Biochemist: The target is a small nuclear ribonucleoprotein from Nosema bombycis, with this sequence: MKLSDIPNVENFLDKKVKIEITGGTVFIGTLKGYDGFVNVVLQNVTKPLYTDSQVVIKGKEIKSLDLIE

The starting antibody Fv is: VH: QVQLKQSGPGLVQPGGSLSITCTVSGFSLSGHDVHWVRQSPGKGLEWLGVIWFFGSSDYNTPFTSRLSINKDNSKSQVFFKMNSLQSNDTAIYYCARLGSPKTRYLLYWGQGTLVTVSA VL: DIQMTQSPVILSVSPGERVSFSCRASQSVSNYLHWYQQRTNGSPRLLIKYATTLESGIPSRFSGSGSGTDFTLSINSVESEDIADYYCQQSDEVPFTFGAGTKLELK

Structural biologist: Every structure here is a computed model of the complex, and every binding outcome is a prediction rather than a measurement.

Biochemist: Numbering each chain sequentially, does the heavy K102Y candidate bind the target more tightly than the starting design does?

Structural biologist: Yes, it is predicted to bind more tightly. In CDR-H3, heavy K102 forms a salt bridge with target E10 and lies against target L3 and Y34. The tyrosine gives up the bridge and rests against target Y34 and D35. A broad aromatic ring may suit this patch better than a flexible, charged chain. This candidate becomes the running best.

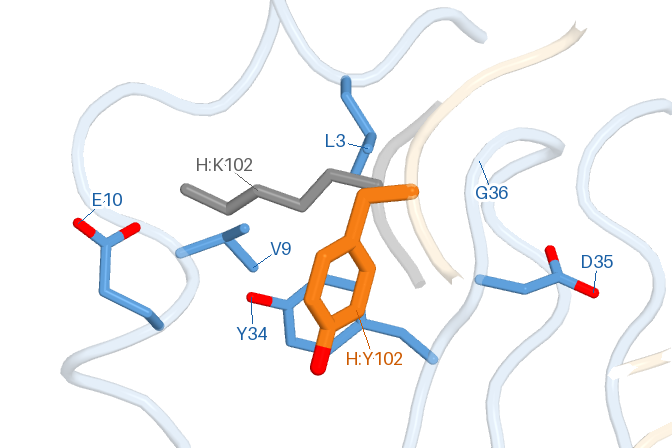
Heavy K102Y beside target L3, V9, E10, Y34, D35 and G36, with the old side chain gray, the new one orange and target residues blue. In every panel, a dashed line is a polar contact in that particular model; the description keeps to bonds found in a majority of the models.

Biochemist: What happens to binding if we go with heavy R104Y?

Structural biologist: Predicted binding gets much weaker. Heavy R104, also in CDR-H3, hydrogen bonds to the backbone of target G36 and leans on target F37. The candidate cannot be placed reliably on the target, so its contacts are unknown. With these particular neighbours, a rigid ring may be unable to settle where the flexible arginine does. The edit is dropped.

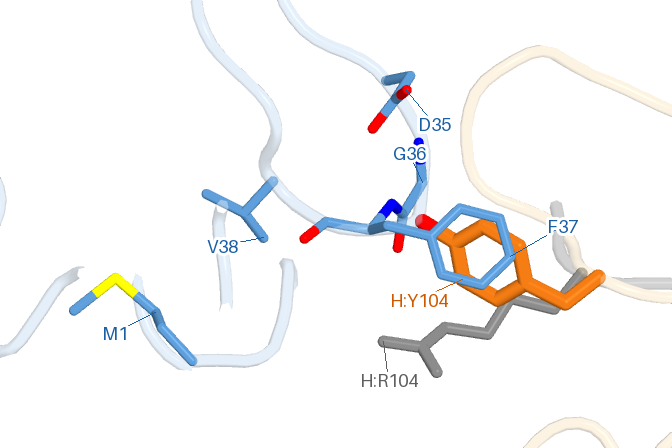
Heavy R104Y, overlaid on the earlier design's pose, near target M1, D35, G36, F37 and V38.

Biochemist: Is the interaction likely to be reinforced by heavy W52Y?

Structural biologist: No, it is predicted to be undermined. Heavy W52 in CDR-H2 sits against target F37, whereas the smaller tyrosine only grazes target D35, N39 and K58. In this candidate, apparently, nothing makes up for the lost aromatic packing. The running best is unchanged.

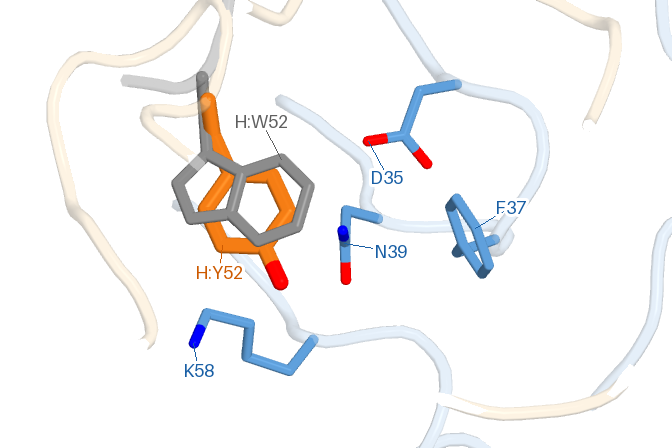
Heavy W52Y with target D35, F37, N39 and K58.

Biochemist: Does heavy D33N improve binding to the target?

Structural biologist: Yes, predicted binding improves. Heavy D33 in CDR-H1 holds a negative charge close to another on target D35. Asparagine is nearly the same size but neutral, and its amide can donate a hydrogen bond. It does bond to target D35, so the gain probably comes from turning a repulsion into an attraction. The running best now carries heavy D33N and K102Y.

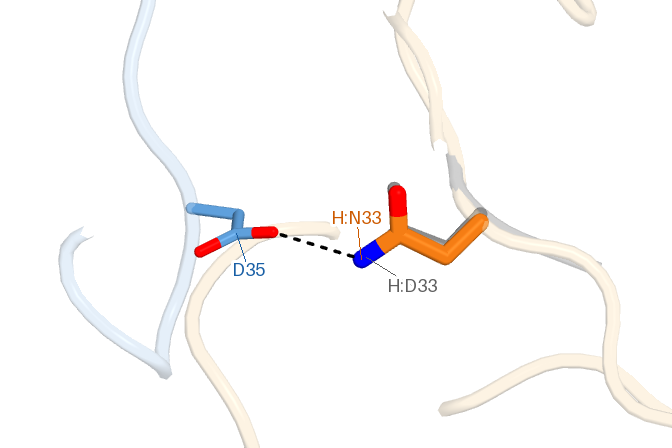
Heavy D33N beside target D35.

Biochemist: Does the light S30Y candidate bind more tightly than the running best does?

Structural biologist: No, it is expected to bind about as tightly. Light S30 in CDR-L1 only brushes target K2 in the running best, and the tyrosine packs against that lysine. Covering more of a flexible side chain may simply be worth little. The serine stays.

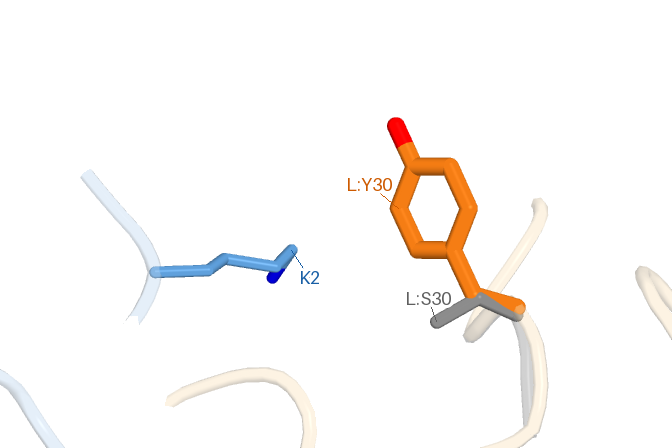
Light S30Y beside target K2.

Biochemist: What happens to binding with heavy Y102N and heavy R104L together?

Structural biologist: It gets much weaker in the prediction. Heavy 102 exchanges its packing against target Y34 and D35 for contact with target L3. Heavy L104 lies against target G36 and F37, but its hydrocarbon side chain cannot make the arginine's hydrogen bond to the backbone. Heavy H35 and light V94 gain contact with target F37, evidently without compensating. Losing the ring, the hydrogen bond or both could be responsible, and neither edit is kept.

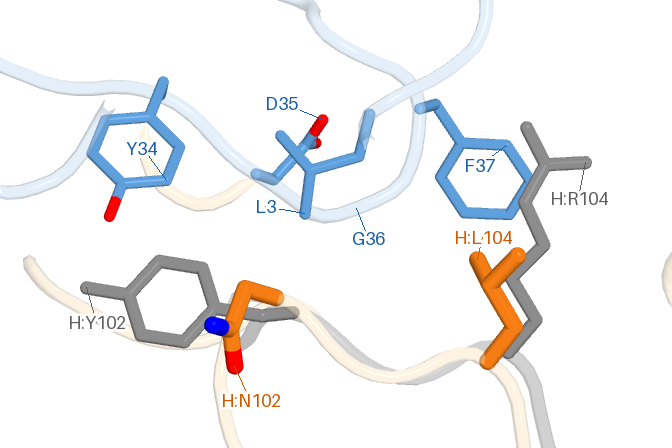
Heavy Y102N and R104L with target L3, Y34, D35, G36 and F37.

Biochemist: Is heavy L98K likely to reinforce the interaction?

Structural biologist: No, the prediction has it severely undermined. Heavy L98 in CDR-H3 makes only glancing contact with target F37, and the lysine candidate has no dependable bound arrangement. So faint a contact does not explain so large a loss. The leucine may support the loop, or a charge may be costly in greasy surroundings. Heavy L98 stays.

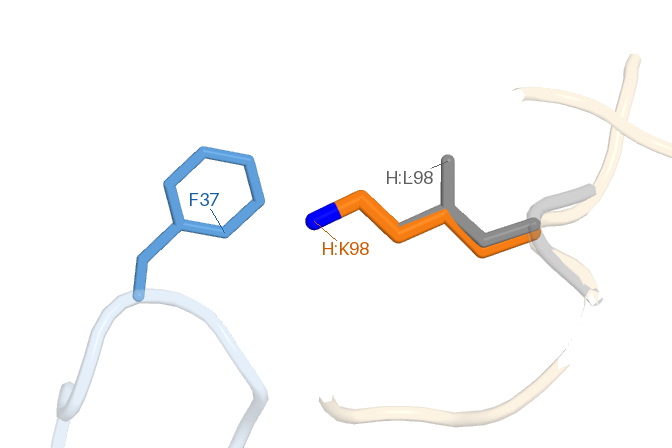
Heavy L98K, overlaid on the earlier design's pose, near target F37.

Biochemist: Does heavy D58V improve binding?

Structural biologist: No, it makes predicted binding worse. Heavy D58 in CDR-H2 forms a salt bridge with target K58, while valine finds no consistent contact. Compare heavy 33, where removing an acid helps: that one faces another acid, and this one faces a lysine. The charge pair seems useful, and the aspartate is retained.

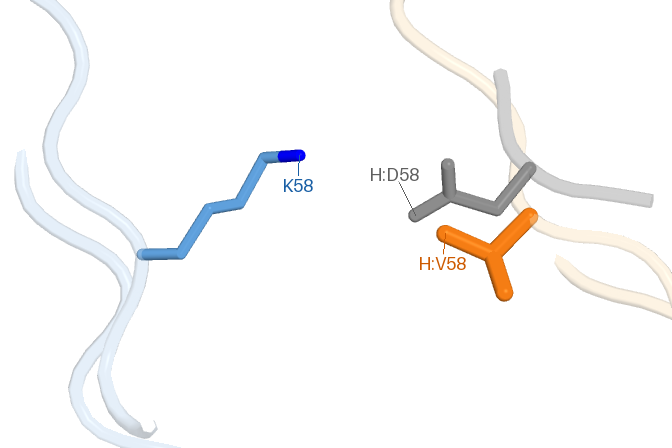
Heavy D58V beside target K58.

Biochemist: Could you say whether heavy F53P with heavy Y102F is a favourable change for binding?

Structural biologist: It is predicted to be strongly unfavourable. Heavy F53 in CDR-H2 covers target G33, Y34, D35 and V41, all on strands, and heavy Y102 meets target Y34 and D35. With both edits, the model gives no trustworthy placement. Proline removes a large ring and constrains the backbone, which makes it a natural suspect, but the hydroxyl lost at heavy 102 could matter too. Both edits are discarded.

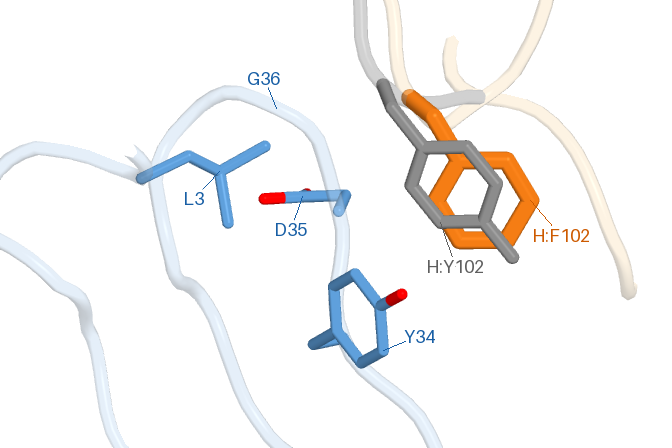
Heavy Y102F with target L3, Y34, D35 and G36.

Biochemist: Does the light S91N candidate hold the target more tightly than the running best does?

Structural biologist: No, less tightly, according to the prediction. At this CDR-L3 position, serine and asparagine both just skim target F37, so the contacts do not account for the difference. Light S91 remains.

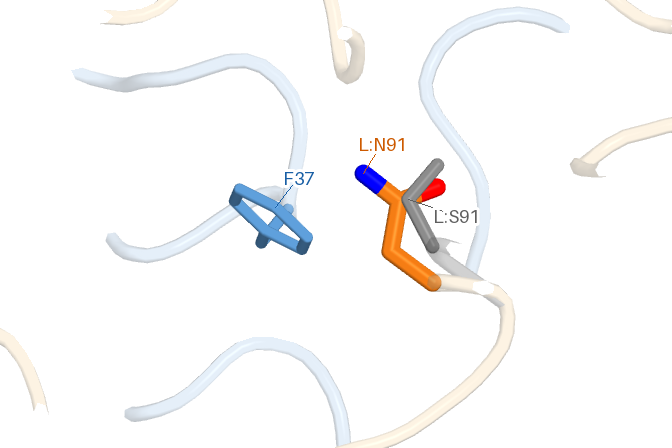
Light S91N beside target F37.

Biochemist: What happens to binding if we go with heavy R104W?

Structural biologist: Computed binding weakens sharply. The edit removes the arginine that bonds to the backbone of target G36 and rests on target F37, and no reliable complex emerges. The bulky tryptophan may not fit among the present neighbours in a way that preserves that bond. The running best stands.

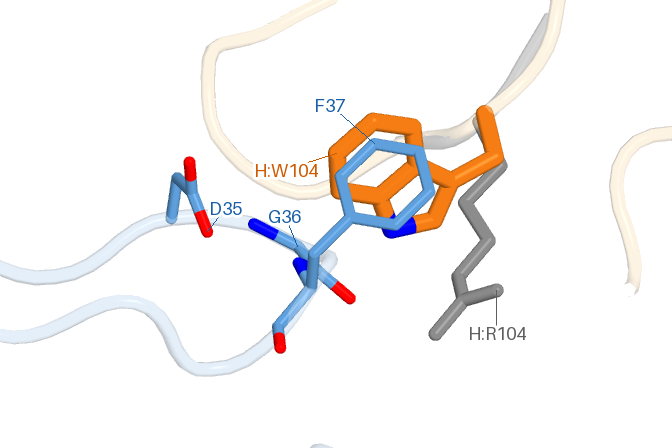
Heavy R104W, overlaid on the earlier design's pose, near target D35, G36 and F37.

Biochemist: Is the interaction likely to be reinforced by heavy Y102R?

Structural biologist: No, it is expected to be greatly undermined. Arginine keeps contact with target Y34, loses the tyrosine's packing against target D35, and forms a salt bridge with target E10, as the original lysine does. Both positive residues make that bridge and both trail tyrosine, which suggests that a neutral ring is worth more here than the charge pair. Heavy Y102 stays.

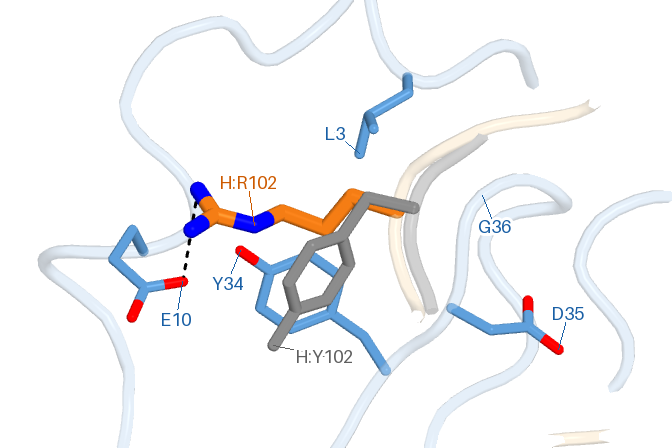
Heavy Y102R with target L3, E10, Y34, D35 and G36.

Biochemist: Does combining heavy W52Y and heavy R104Y improve binding?

Structural biologist: Yes, predicted binding improves greatly. Heavy Y52 again gives up the packing against target F37 and lightly touches target D35, N39 and K58. Heavy Y104 now lies against target K2, G36 and F37, and hydrogen bonds to the backbone of target L3 as well as G36. Nearby, light D92 gains a backbone hydrogen bond with target K2, and heavy Y102 trades target D35 for L3.

Each edit is harmful alone, so they seem to depend on one another. Both original residues touch target F37, and shrinking heavy 52 may give a ring at heavy 104 room to settle. The single edits both precede heavy D33N, however, so that change could also contribute. Both tyrosines join the running best.

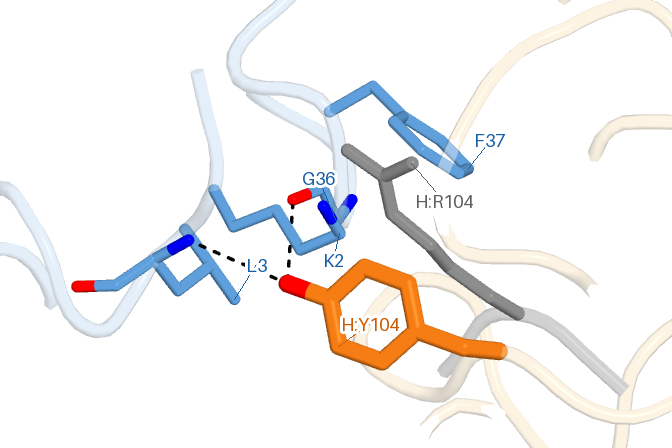
Heavy R104Y with target K2, L3, G36 and F37.

Biochemist: Does heavy Y52F improve binding to the target?

Structural biologist: No, it makes modelled binding far worse. Phenylalanine lacks only the hydroxyl, yet it packs against target F37 instead of grazing target D35, N39 and K58. The hydroxyl may keep the ring toward those polar residues, leaving target F37 to heavy Y104. More packing at one position need not make a better interface. Heavy Y52 is kept.

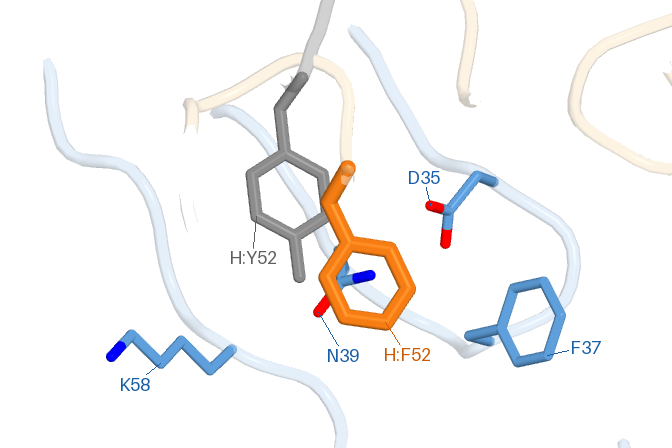
Heavy Y52F with target D35, F37, N39 and K58.

Biochemist: Could you say whether heavy Y102F with heavy Y104R is favourable for binding?

Structural biologist: It is highly unfavourable in the prediction. Heavy R104 holds on to target G36 and F37 but lacks the tyrosine's reach to target K2 and the L3 backbone. Heavy F102 sits against target Y34 and D35 rather than L3 and Y34. Light D92 also loses its backbone bond with target K2, and heavy F54 its contact with target K58. This looks like an undoing of the arrangement around heavy Y104, though the effects of the two edits cannot be separated. Neither is carried forward.

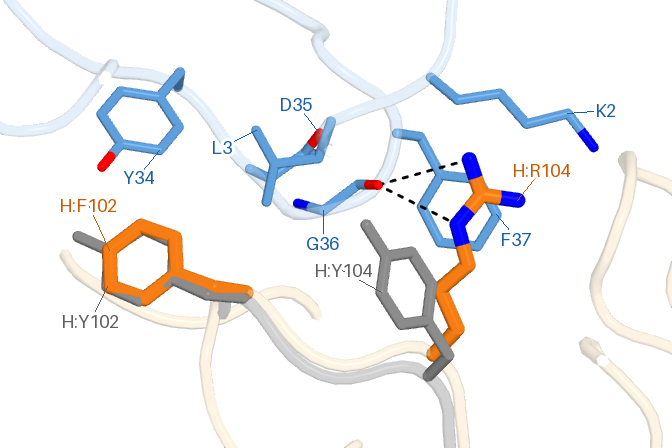
Heavy Y104R and Y102F with target K2, L3, Y34, D35, G36 and F37.

Biochemist: Which design is best overall?

Structural biologist: The one carrying heavy D33N, W52Y, K102Y and R104Y, with the light chain unchanged. It is predicted to bind far better than the start, and its interface is modelled with confidence. Its sequence is: VH: QVQLKQSGPGLVQPGGSLSITCTVSGFSLSGHNVHWVRQSPGKGLEWLGVIYFFGSSDYNTPFTSRLSINKDNSKSQVFFKMNSLQSNDTAIYYCARLGSPYTYYLLYWGQGTLVTVSA VL: DIQMTQSPVILSVSPGERVSFSCRASQSVSNYLHWYQQRTNGSPRLLIKYATTLESGIPSRFSGSGSGTDFTLSINSVESEDIADYYCQQSDEVPFTFGAGTKLELK

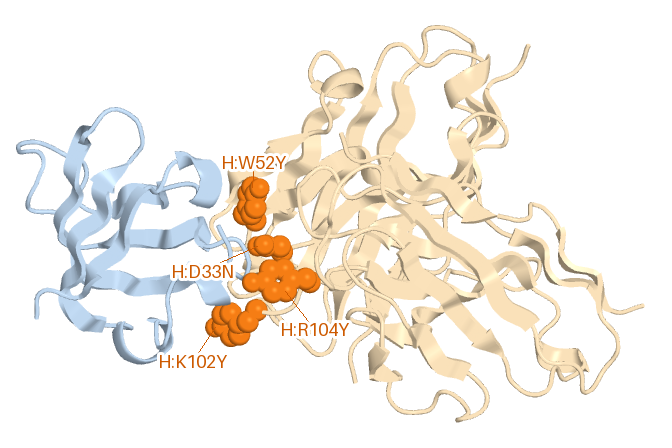
The whole final complex, with the target pale blue, the binder pale orange and the side chains that differ from the start as orange spheres.

Biochemist: So what does this target want from a binder?

Structural biologist: The predictions favour aromatic side chains around the target stretch from G33 to V41. Heavy F53 covers target G33, Y34 and V41, heavy F54 meets target N39, V41, V56 and K58, heavy Y102 lies on target L3 and Y34, and light F96 rests on target F37. They favour tyrosines at heavy 52 and 104 as a pair, with heavy Y104 bonding to the target backbone at L3 and G36, and the backbone of heavy P101 also bonding to target G36.

Around that core, the preferred design has a neutral hydrogen bond donor at heavy 33 facing target D35, an acid at heavy 58 facing target K58, and light Y32 and D92 holding target K2.

The predictions argue against an acid beside target D35, a positive residue at heavy 102, lysine at heavy 98 and asparagine at light 91. They also disfavour a large ring at heavy 104 while heavy 52 is tryptophan, and removing the hydroxyl from heavy Y52 once the tyrosine pair is in place.